Q: The target is the HTH LytTR-type domain-containing protein from Intestinibaculum porci: MMKIIDMNQMKEIKLEKHEIIYTESYLNTLHIYTAKAHYTIKGHLPAFCEQASLVRVHESYAINLRYLYDFDNHDVFLLNYDVRLPIGITYRTTFQDAYKHYFEE

The starting nanobody, numbered sequentially along its chain, is: QVQLQESGGGLVQAGGSLRLSCKASGITLSRFTTTWYRQAPGKERELVALIIIGGVTYTVDSVKGRFTISRDNVQNTVYLEMNNLKPEDTAVYYCNASKLLRGLQYWGQGTQVTVSS

The two are predicted to dock like this:
């Protein structure tokens, strides 16, 4: 259970980690995408990833591996190919390690 | 050599339960989307449920609440738990493992499920 303040509603929202599909960072703002809604908060992607148990795949994107549908060397695909996000060159090892760990446990 | 082997089908009375298994060799199912399809005589094959690489599941409305798909990564097996079975669930059930980005698709031979009234 996480509590966030959604900038659009100016209200505290309770959010379960498993609901988060991915997060996009733009300036000092995080866009949190879930199946039900899109939330916008102030924050920084590295700290939010740790709090929400997300995996960085790009300087601007972090994903929840439970929604991983497919991937190649350049992109991750979430859900059913509806969401395509790039894998940043400097995040390839980070993603590969997280992916391996996710299935080894 | 990739093989998907379905099992667990059979004859059951309406209201009964079955658990289908799809065991894979030659591939690791946690790297594929695994889908259960079914095909009744004279009808087109239809999707029933799927589980993606990351573990999220989808189940069609006609069986939602009655069927549950799951995966055991240790056994390299995907299951379809079927409860409160109805005669209209009678079909051959097929397991499919796909990685469509790579053009890969594998099918099992199917297992017959027959639900009597």
């Amino acid at each position: 259970m996480m509590k966030i303040i959604d900038m659009n509603q100016m209200k505290e929202i309770k959010l379960e980690k498993h609901e988060i599909i991915y997060t996009e960072s733009y300036l000092n703002t995080l866009h949190i995408y879930t199946a039900k809604a899109h939330y916008t908060i102030k924050g920084h992607l590295p700290a939010f990833c740790e709090q929400a148990s997300l995996v960085r795949v790009h300087e601007s994107y972090a994903i929840n591996l439970r929604y991983l549908y497919d991937f190649d060397n350049h992109d991750v695909f979430l859900l059913n190919y509806d969401v395509r996000l790039p894998i940043g060159i400097t995040y390839r090892t980070t993603f590969q390690d997280a992916y391996k760990h996710y299935f080894e446990e | 050599q990739v093989q998907l082997q379905e099992s667990g089908g059979g004859l059951v009375q309406a209201g009964g339960s079955l658990r289908l298994s799809c065991k894979a060799s030659g591939i690791t199912l946690s790297r594929f989307t695994t889908t259960w399809y079914r095909q009744a005589p004279g009808k087109e094959r239809e999707l029933v449920a799927l589980i993606i690489i990351g573990g999220v599941t989808y189940t069609v409305d006609s069986v939602k609440g009655r069927f549950t798909i799951s995966r055991d990564n240790v056994q390299n097996t995907v299951y379809l738990e079927m409860n409160n079975l109805k005669p209209e669930d009678t079909a051959v059930y097929y397991c499919n493992a796909s990685k469509l980005l790579r053009g890969l698709q594998y099918w099992g031979q199917g297992t017959q499920v027959t639900v009597s009234s």

A: All structures and effects on binding here are computed predictions, and none has been measured.

Q: The first step is V56P. The binder's Val56, in CDR2, rests against target Arg66 and Tyr67. What happens?

A: The swap is predicted to be damaging, and no reliable pose emerges. Proline restricts the backbone, which may not suit the loop in its starting arrangement.

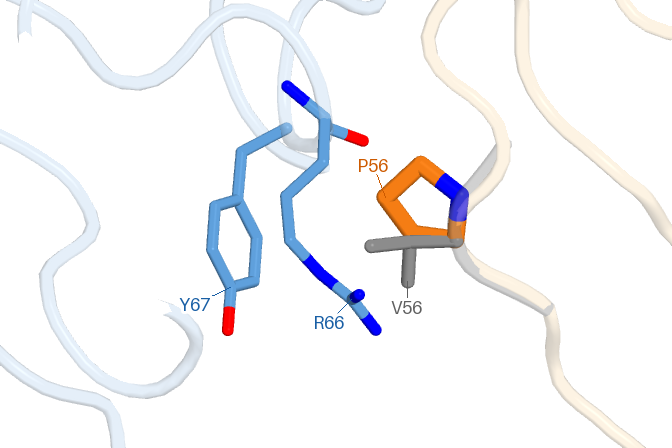
V56P laid onto the earlier pose near target Arg66 and Tyr67, with the old side chain gray, the new one orange and the target's residues blue. The close-ups each come from a single predicted structure, whose polar contacts are dashed; a bond that most other predictions lack is treated as absent in the text.

Q: What about G54K+V56P+L100I? Besides Val56, this changes the binder's Gly54, whose backbone hydrogen-bonds to target Leu68 and Tyr102, and Leu100 in CDR3, which grazes target Asp70 and Tyr81.

A: It is inferior by the score, and its placement is uncertain. V56P was damaging alone, so this says little about the other swaps.

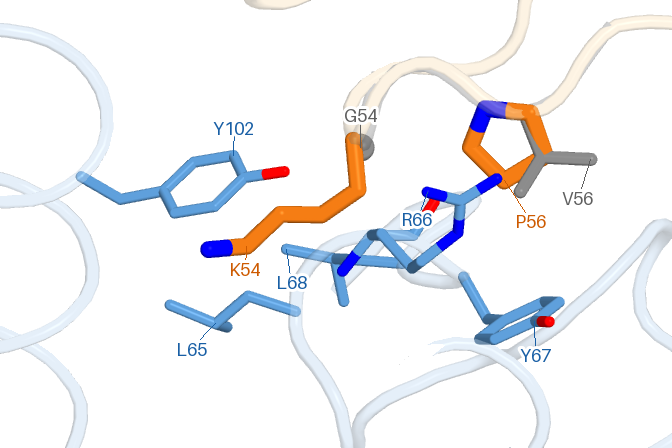
G54K and V56P laid onto the earlier pose, near target Arg66, Tyr67, Leu68 and Tyr102.

Q: And L100A alone, shortening that lightly engaged leucine?

A: It is predicted to be tolerated, scoring about the same, and the starting design stays the current lead. Alanine still brushes target Asp70 and Tyr81, though the binder's Arg31 stops packing against target Tyr99. The leucine seems to contribute little in this pose.

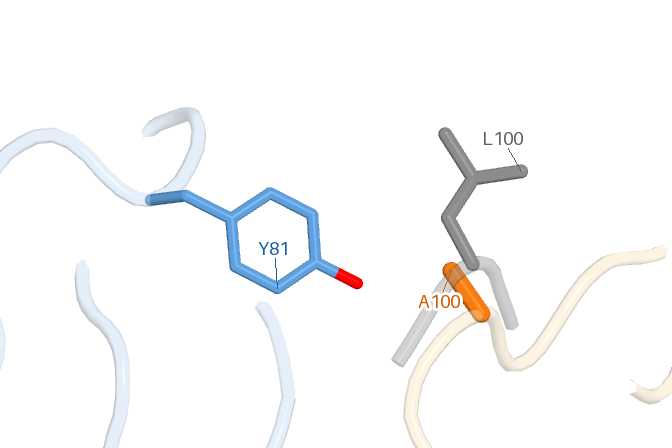
L100A beside target Tyr81.

Q: Next is F32Y+I52L+L100I. Along with Leu100, it changes the binder's Phe32, which has no steady contact, and Ile52, which lies against target Tyr67, Leu68 and Tyr69.

A: These swaps are predicted to destabilize the complex. Each is chemically modest, and without a dependable pose the contacts offer no explanation.

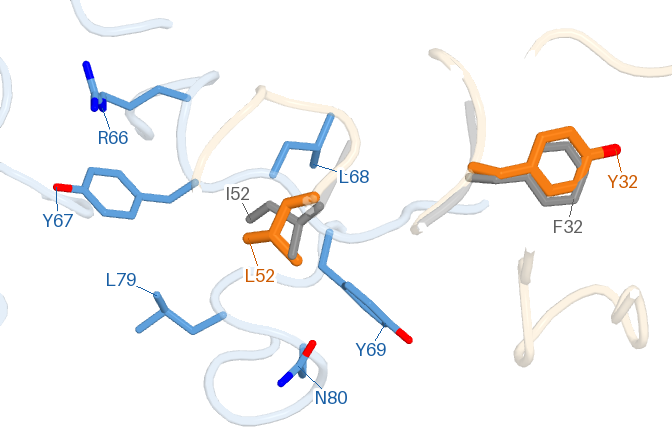
I52L and F32Y, with target Tyr67, Leu68 and Tyr69 among the residues drawn.

Q: How does R31V+G55A+L101P fare? The binder's Arg31 hydrogen-bonds to target Tyr99, Gly55 skims target Arg66, and Leu101 packs against target Asp70, Phe71, Asp72, Phe77 and Tyr81.

A: The combination is predicted to be damaging, with no clear docking. Valine cannot make arginine's side-chain hydrogen bond and proline may distort CDR3, but neither effect is isolated.

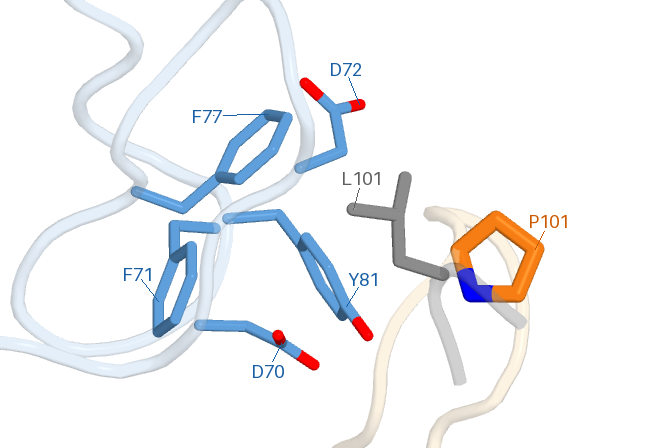
L101P near target Asp70, Phe71, Asp72, Phe77 and Tyr81.

Q: Then I52L+G54K+L101G, changing the binder's Ile52 by target Tyr69, Gly54 with its backbone bonds, and the well-packed Leu101?

A: This is predicted to stabilize the complex and becomes the current lead. The pose shifts. Leu52 packs against target Tyr67 and Tyr69, Lys54 trades the glycine's bonds for packing on the target helix at Tyr102 and Phe103, and Gly101 makes a backbone hydrogen bond to target Asp70.

The binder's Leu50 gains target Tyr69 and Asn80, and its Tyr58 also reaches Asn80, while its Ser30, Arg31 and Ile53 lose some packing. Removing the bulk at 101 may let the binder reseat, though the swaps share the credit.

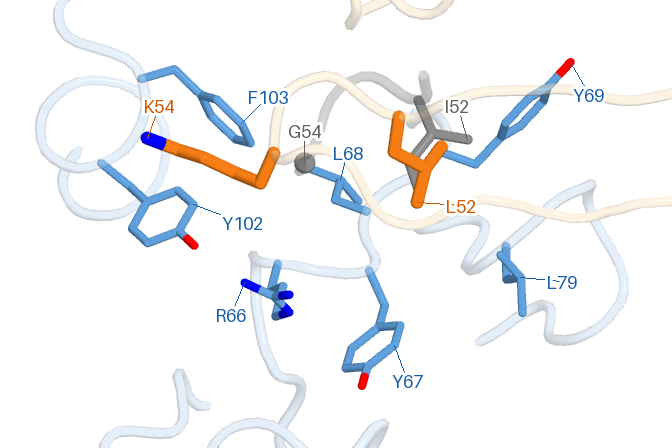
I52L and G54K near target Tyr67, Tyr69, Tyr102 and Phe103.

Q: From there, what does L50I+L52I+L100Y do? The binder's Leu50 and Leu52 both meet target Tyr69, and Leu100 now sits among target Leu68, Asp70, Phe71, Tyr99 and Phe103.

A: It is far inferior by the score and has no trustworthy pose. Isoleucine branches closer to the backbone than leucine, which may fit the shifted interface poorly.

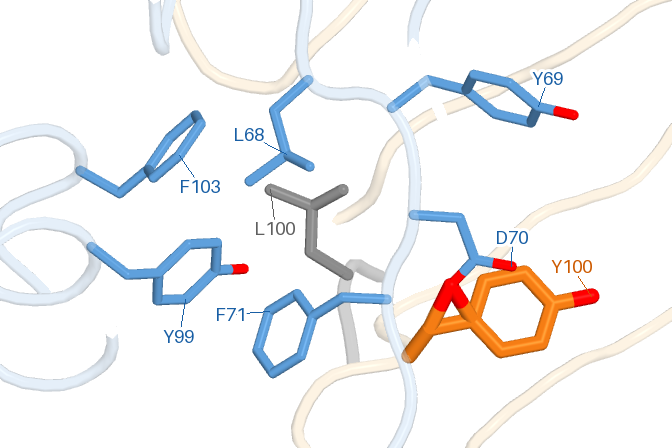
L100Y among target Leu68, Phe71, Tyr99 and Phe103.

Q: And R31S+L52I+G101I? The binder's Arg31 only brushes the target's C-terminal end, Leu52 lies on target Tyr67 and Tyr69, and Gly101 bonds to target Asp70.

A: The set is predicted to be severely damaging, leaving the docking unresolved. A side chain at 101 could crowd the backbone's approach to Asp70, but L52I is also a suspect.

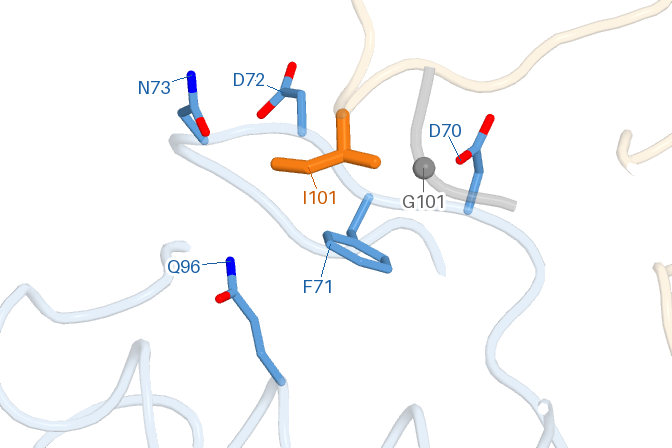
G101I near target Asp70, Phe71 and Asp72.

Q: L52F+I53F+V56I enlarges several CDR2 residues: Leu52 on the target tyrosines, Ile53 on target Phe103, and Val56 on target Arg66 and Tyr67. The result?

A: It is predicted to destabilize the complex greatly. No pose is convincing, perhaps because the loop has no room for that much bulk.

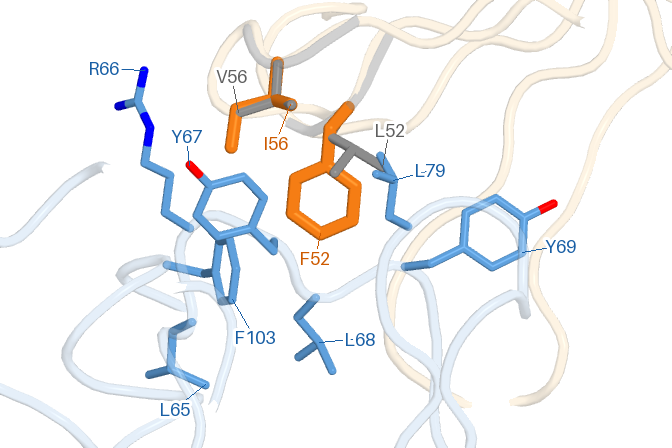
L52F and V56I laid onto the earlier pose, near target Arg66, Tyr67, Tyr69 and Phe103.

Q: What about L52F+V56I+G101L, with the same swaps at 52 and 56 plus a change to the glycine bonded to target Asp70?

A: By the score it is far inferior, again with uncertain placement. Sparing the binder's Ile53 brings no rescue, although the restored leucine at 101 may add its own penalty.

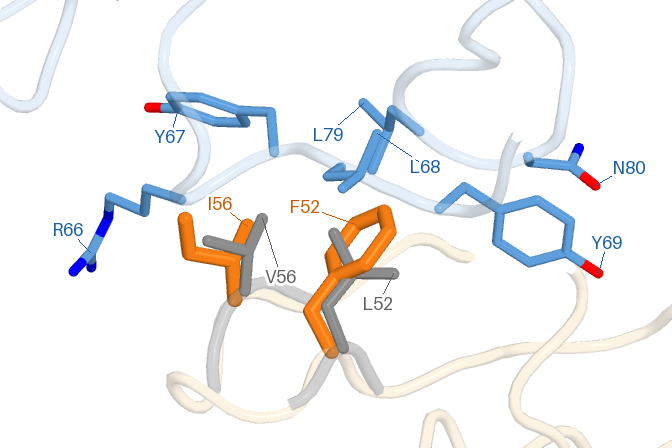
L52F and V56I laid onto the earlier pose, near target Arg66, Tyr67, Tyr69 and Leu79.

Q: Next comes S98K. The binder's Ser98, in CDR3, has no lasting contact with the target.

A: This swap is predicted to be advantageous and joins the current lead. Lys98 packs against target Asp70 and forms a salt bridge with it, while the binder's Tyr58 gains a hydrogen bond to target Asn80. Lysine probably helps by carrying a positive charge to an acid that serine cannot reach.

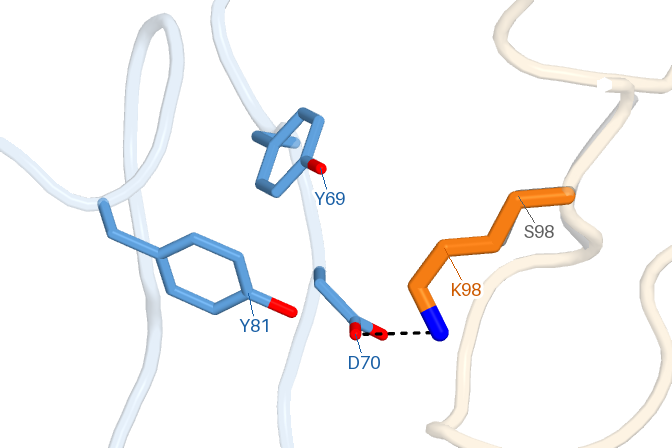
S98K near target Tyr69, Asp70 and Tyr81.

Q: And L52I+G101A+R102S? The binder's Leu52 and Gly101 engage the target tyrosines and Asp70 respectively, while its Arg102 touches nothing consistently.

A: A large destabilization of the complex is predicted, with no settled pose. Since the shift, every variant altering 52 or 101 has fared badly, though never as a lone swap.

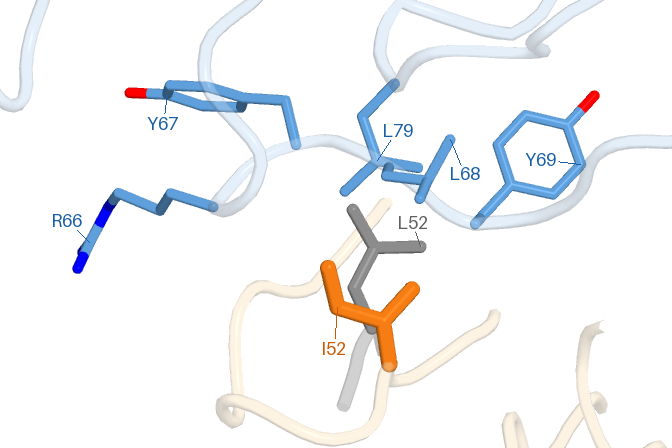
L52I near target Tyr67, Leu68 and Tyr69.

Q: What does L100Y do alone? The binder's Leu100 packs against target Leu68, Tyr69, Tyr99 and Phe103.

A: It is inferior by the score. Tyr100 keeps those neighbors, adds target Phe71 and hydrogen-bonds to the backbone of target Leu68, but the binder's Lys54 loses a hydrogen bond to the backbone of target Tyr102. The larger ring may nudge the helix away, so extra contacts need not mean a better fit.

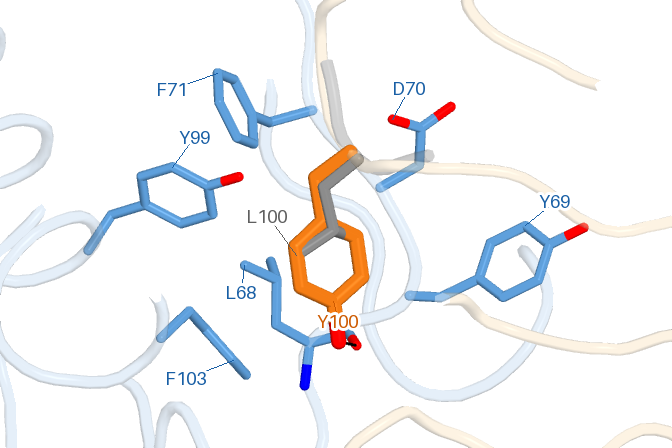
L100Y among target Leu68, Tyr69, Phe71, Tyr99 and Phe103.

Q: Now T33V+V56P+Y58F. The binder's Thr33, in CDR1, rests on target Tyr69, Val56 lies on target Arg66 and Tyr67, and Tyr58 hydrogen-bonds to target Asn80.

A: Together they are predicted to stabilize the complex, and they enter the current lead. Each position keeps its packing partners, Phe58 gives up the hydrogen bond, and the binder's Lys98 gains one to the backbone of target Tyr69. Valine may suit the tyrosine ring better than polar threonine does. Proline was damaging in the starting design, so either the shifted pose accommodates it or its companions outweigh its cost.

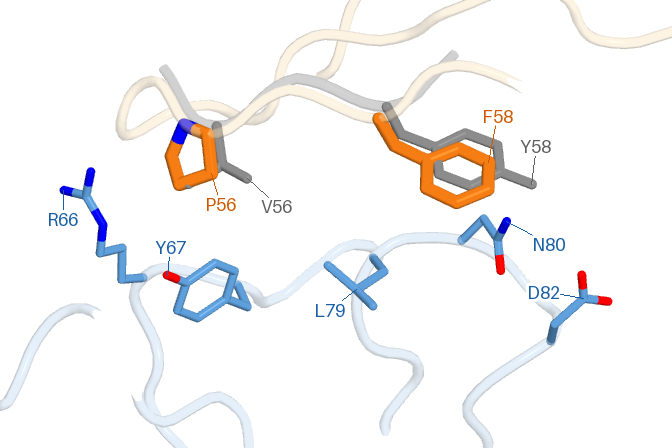
V56P and Y58F near target Arg66, Tyr67, Leu79 and Asn80.

Q: How about P56S+F58V+L100M? The binder's Pro56 contacts target Arg66 and Tyr67, Phe58 contacts target Asn80, and Leu100 contacts target Leu68, Tyr69, Phe71 and Tyr99.

A: That is predicted to be damaging. Ser56 retains only Tyr67, Val58 moves to target Leu79, which the binder's Leu52 also picks up, and Met100 spreads to target Asp70 and Phe103. Lys98 loses its bond to the target backbone, suggesting that the binder sits less precisely.

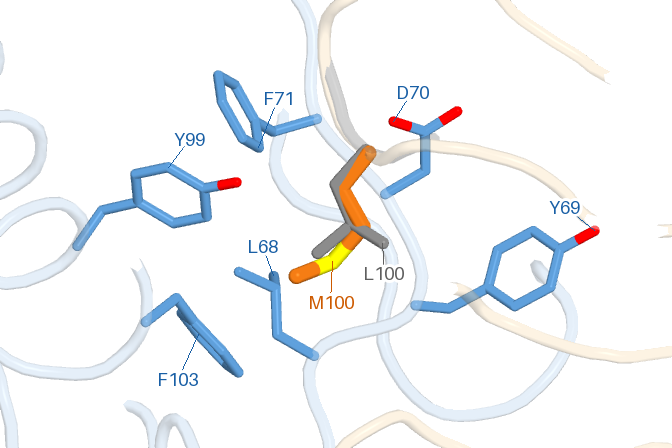
L100M among target Leu68, Tyr69, Phe71, Tyr99 and Phe103.

Q: Then L50A+K54I+K99L? The binder's Leu50 leans on target Tyr69, and its Lys99 grazes target Asp70. Its Lys54 packs against target Arg66, Tyr102 and Phe103 and bonds to the Tyr102 backbone.

A: The score puts this variant far below the current lead. Ala50 hardly reaches Tyr69, Leu99 has no steady partner, and Ile54 keeps the packing but cannot make the hydrogen bond. The binder's Lys98 also loses its backbone bond, so several losses probably add up.

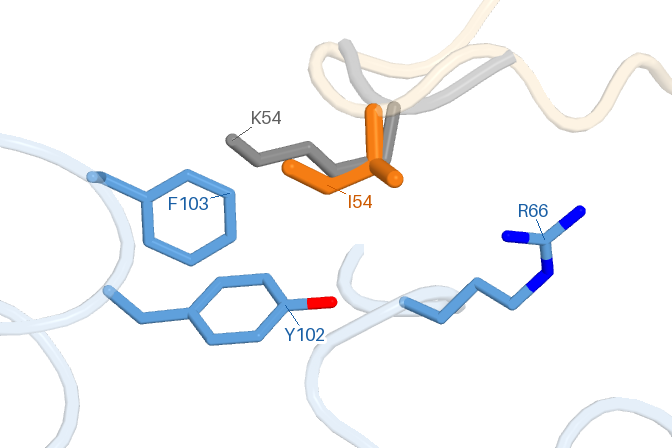
K54I near target Arg66, Tyr102 and Phe103.

Q: And K98T? The binder's Lys98 packs against target Tyr69 and Asp70, bonding to the former's backbone and salt-bridging the latter.

A: This swap alone is predicted to be severely damaging. Thr98 holds no steady contact, and the binder's Leu100 comes off target Phe71. A short, neutral side chain apparently cannot replace lysine's reach and charge.

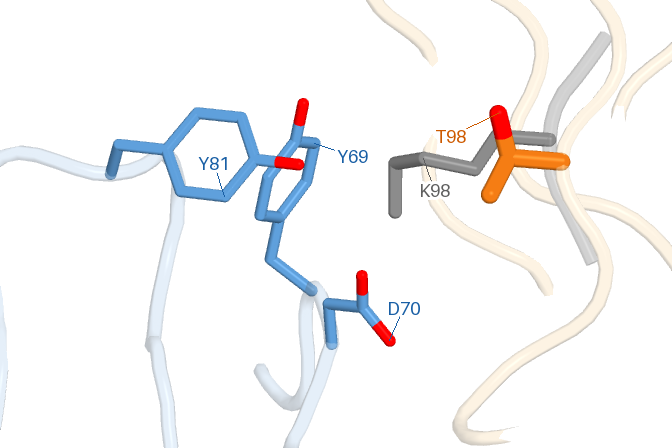
K98T near target Tyr69, Asp70 and Tyr81.

Q: What of K54G+F58H+K98S? It removes the binder's lysines at target Tyr102 and Asp70, and changes its ring against target Asn80.

A: It is predicted to destabilize the complex greatly. Gly54 and His58 only skim their former partners, and Ser98 disengages. Given K98T, losing Lys98 could account for much of this.

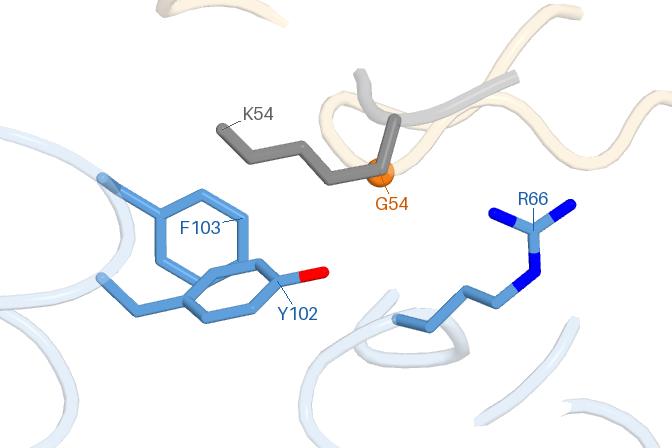
K54G near target Arg66, Tyr102 and Phe103.

Q: And L50R+K98R+L100M? This changes the binder's Leu50 on target Tyr69, Lys98 at target Tyr69 and Asp70, and Leu100 among the target's aromatic rings.

A: It is inferior by the score. Arg50 still packs against Tyr69, and Arg98 keeps the salt bridge but loses Tyr69, backbone bond included. Met100 exchanges target Phe71 for Asp70 and Phe103, and the binder's Leu52 gains target Leu79. Charge alone may be insufficient at 98, though the other swaps cloud that reading.

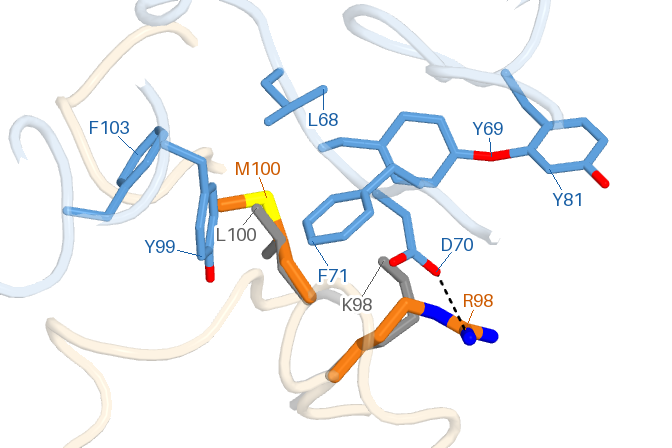
L100M and K98R near target Tyr69, Asp70, Phe71 and Phe103.

Q: Which design is best overall?

A: The one carrying T33V+I52L+G54K+V56P+Y58F+S98K+L101G. It is far superior to the start by the score, and its predicted interface is confident.

Its sequence is: QVQLQESGGGLVQAGGSLRLSCKASGITLSRFVTTWYRQAPGKERELVALILIKGPTFTVDSVKGRFTISRDNVQNTVYLEMNNLKPEDTAVYYCNAKKLGRGLQYWGQGTQVTVSS

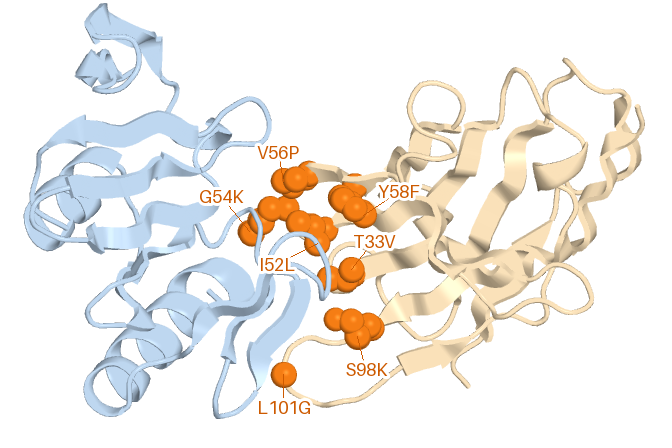
The whole final complex, with the target pale blue, the binder pale orange and the side chains that differ from the start as orange spheres.

Q: So what does this target want from a binder?

A: The predictions favor nonpolar cover for target Tyr69 and Tyr67, supplied by the binder's Val33, Leu50, Leu52 and Pro56, with Phe58 against target Asn80. At target Asp70 they favor lysine at binder position 98, the best-isolated gain, alongside the backbone of Gly101. The target helix is met by Ile53 on Phe103 and by Lys54, which both packs and hydrogen-bonds at Tyr102. Leucine at 100 suits the patch around target Leu68, Phe71 and Tyr99.

They disfavor short, neutral residues at 98 and tyrosine at 100. On weaker evidence from combined swaps, they also argue against isoleucine or phenylalanine at 52, replacing Lys54, and any side chain at 101 in the shifted pose.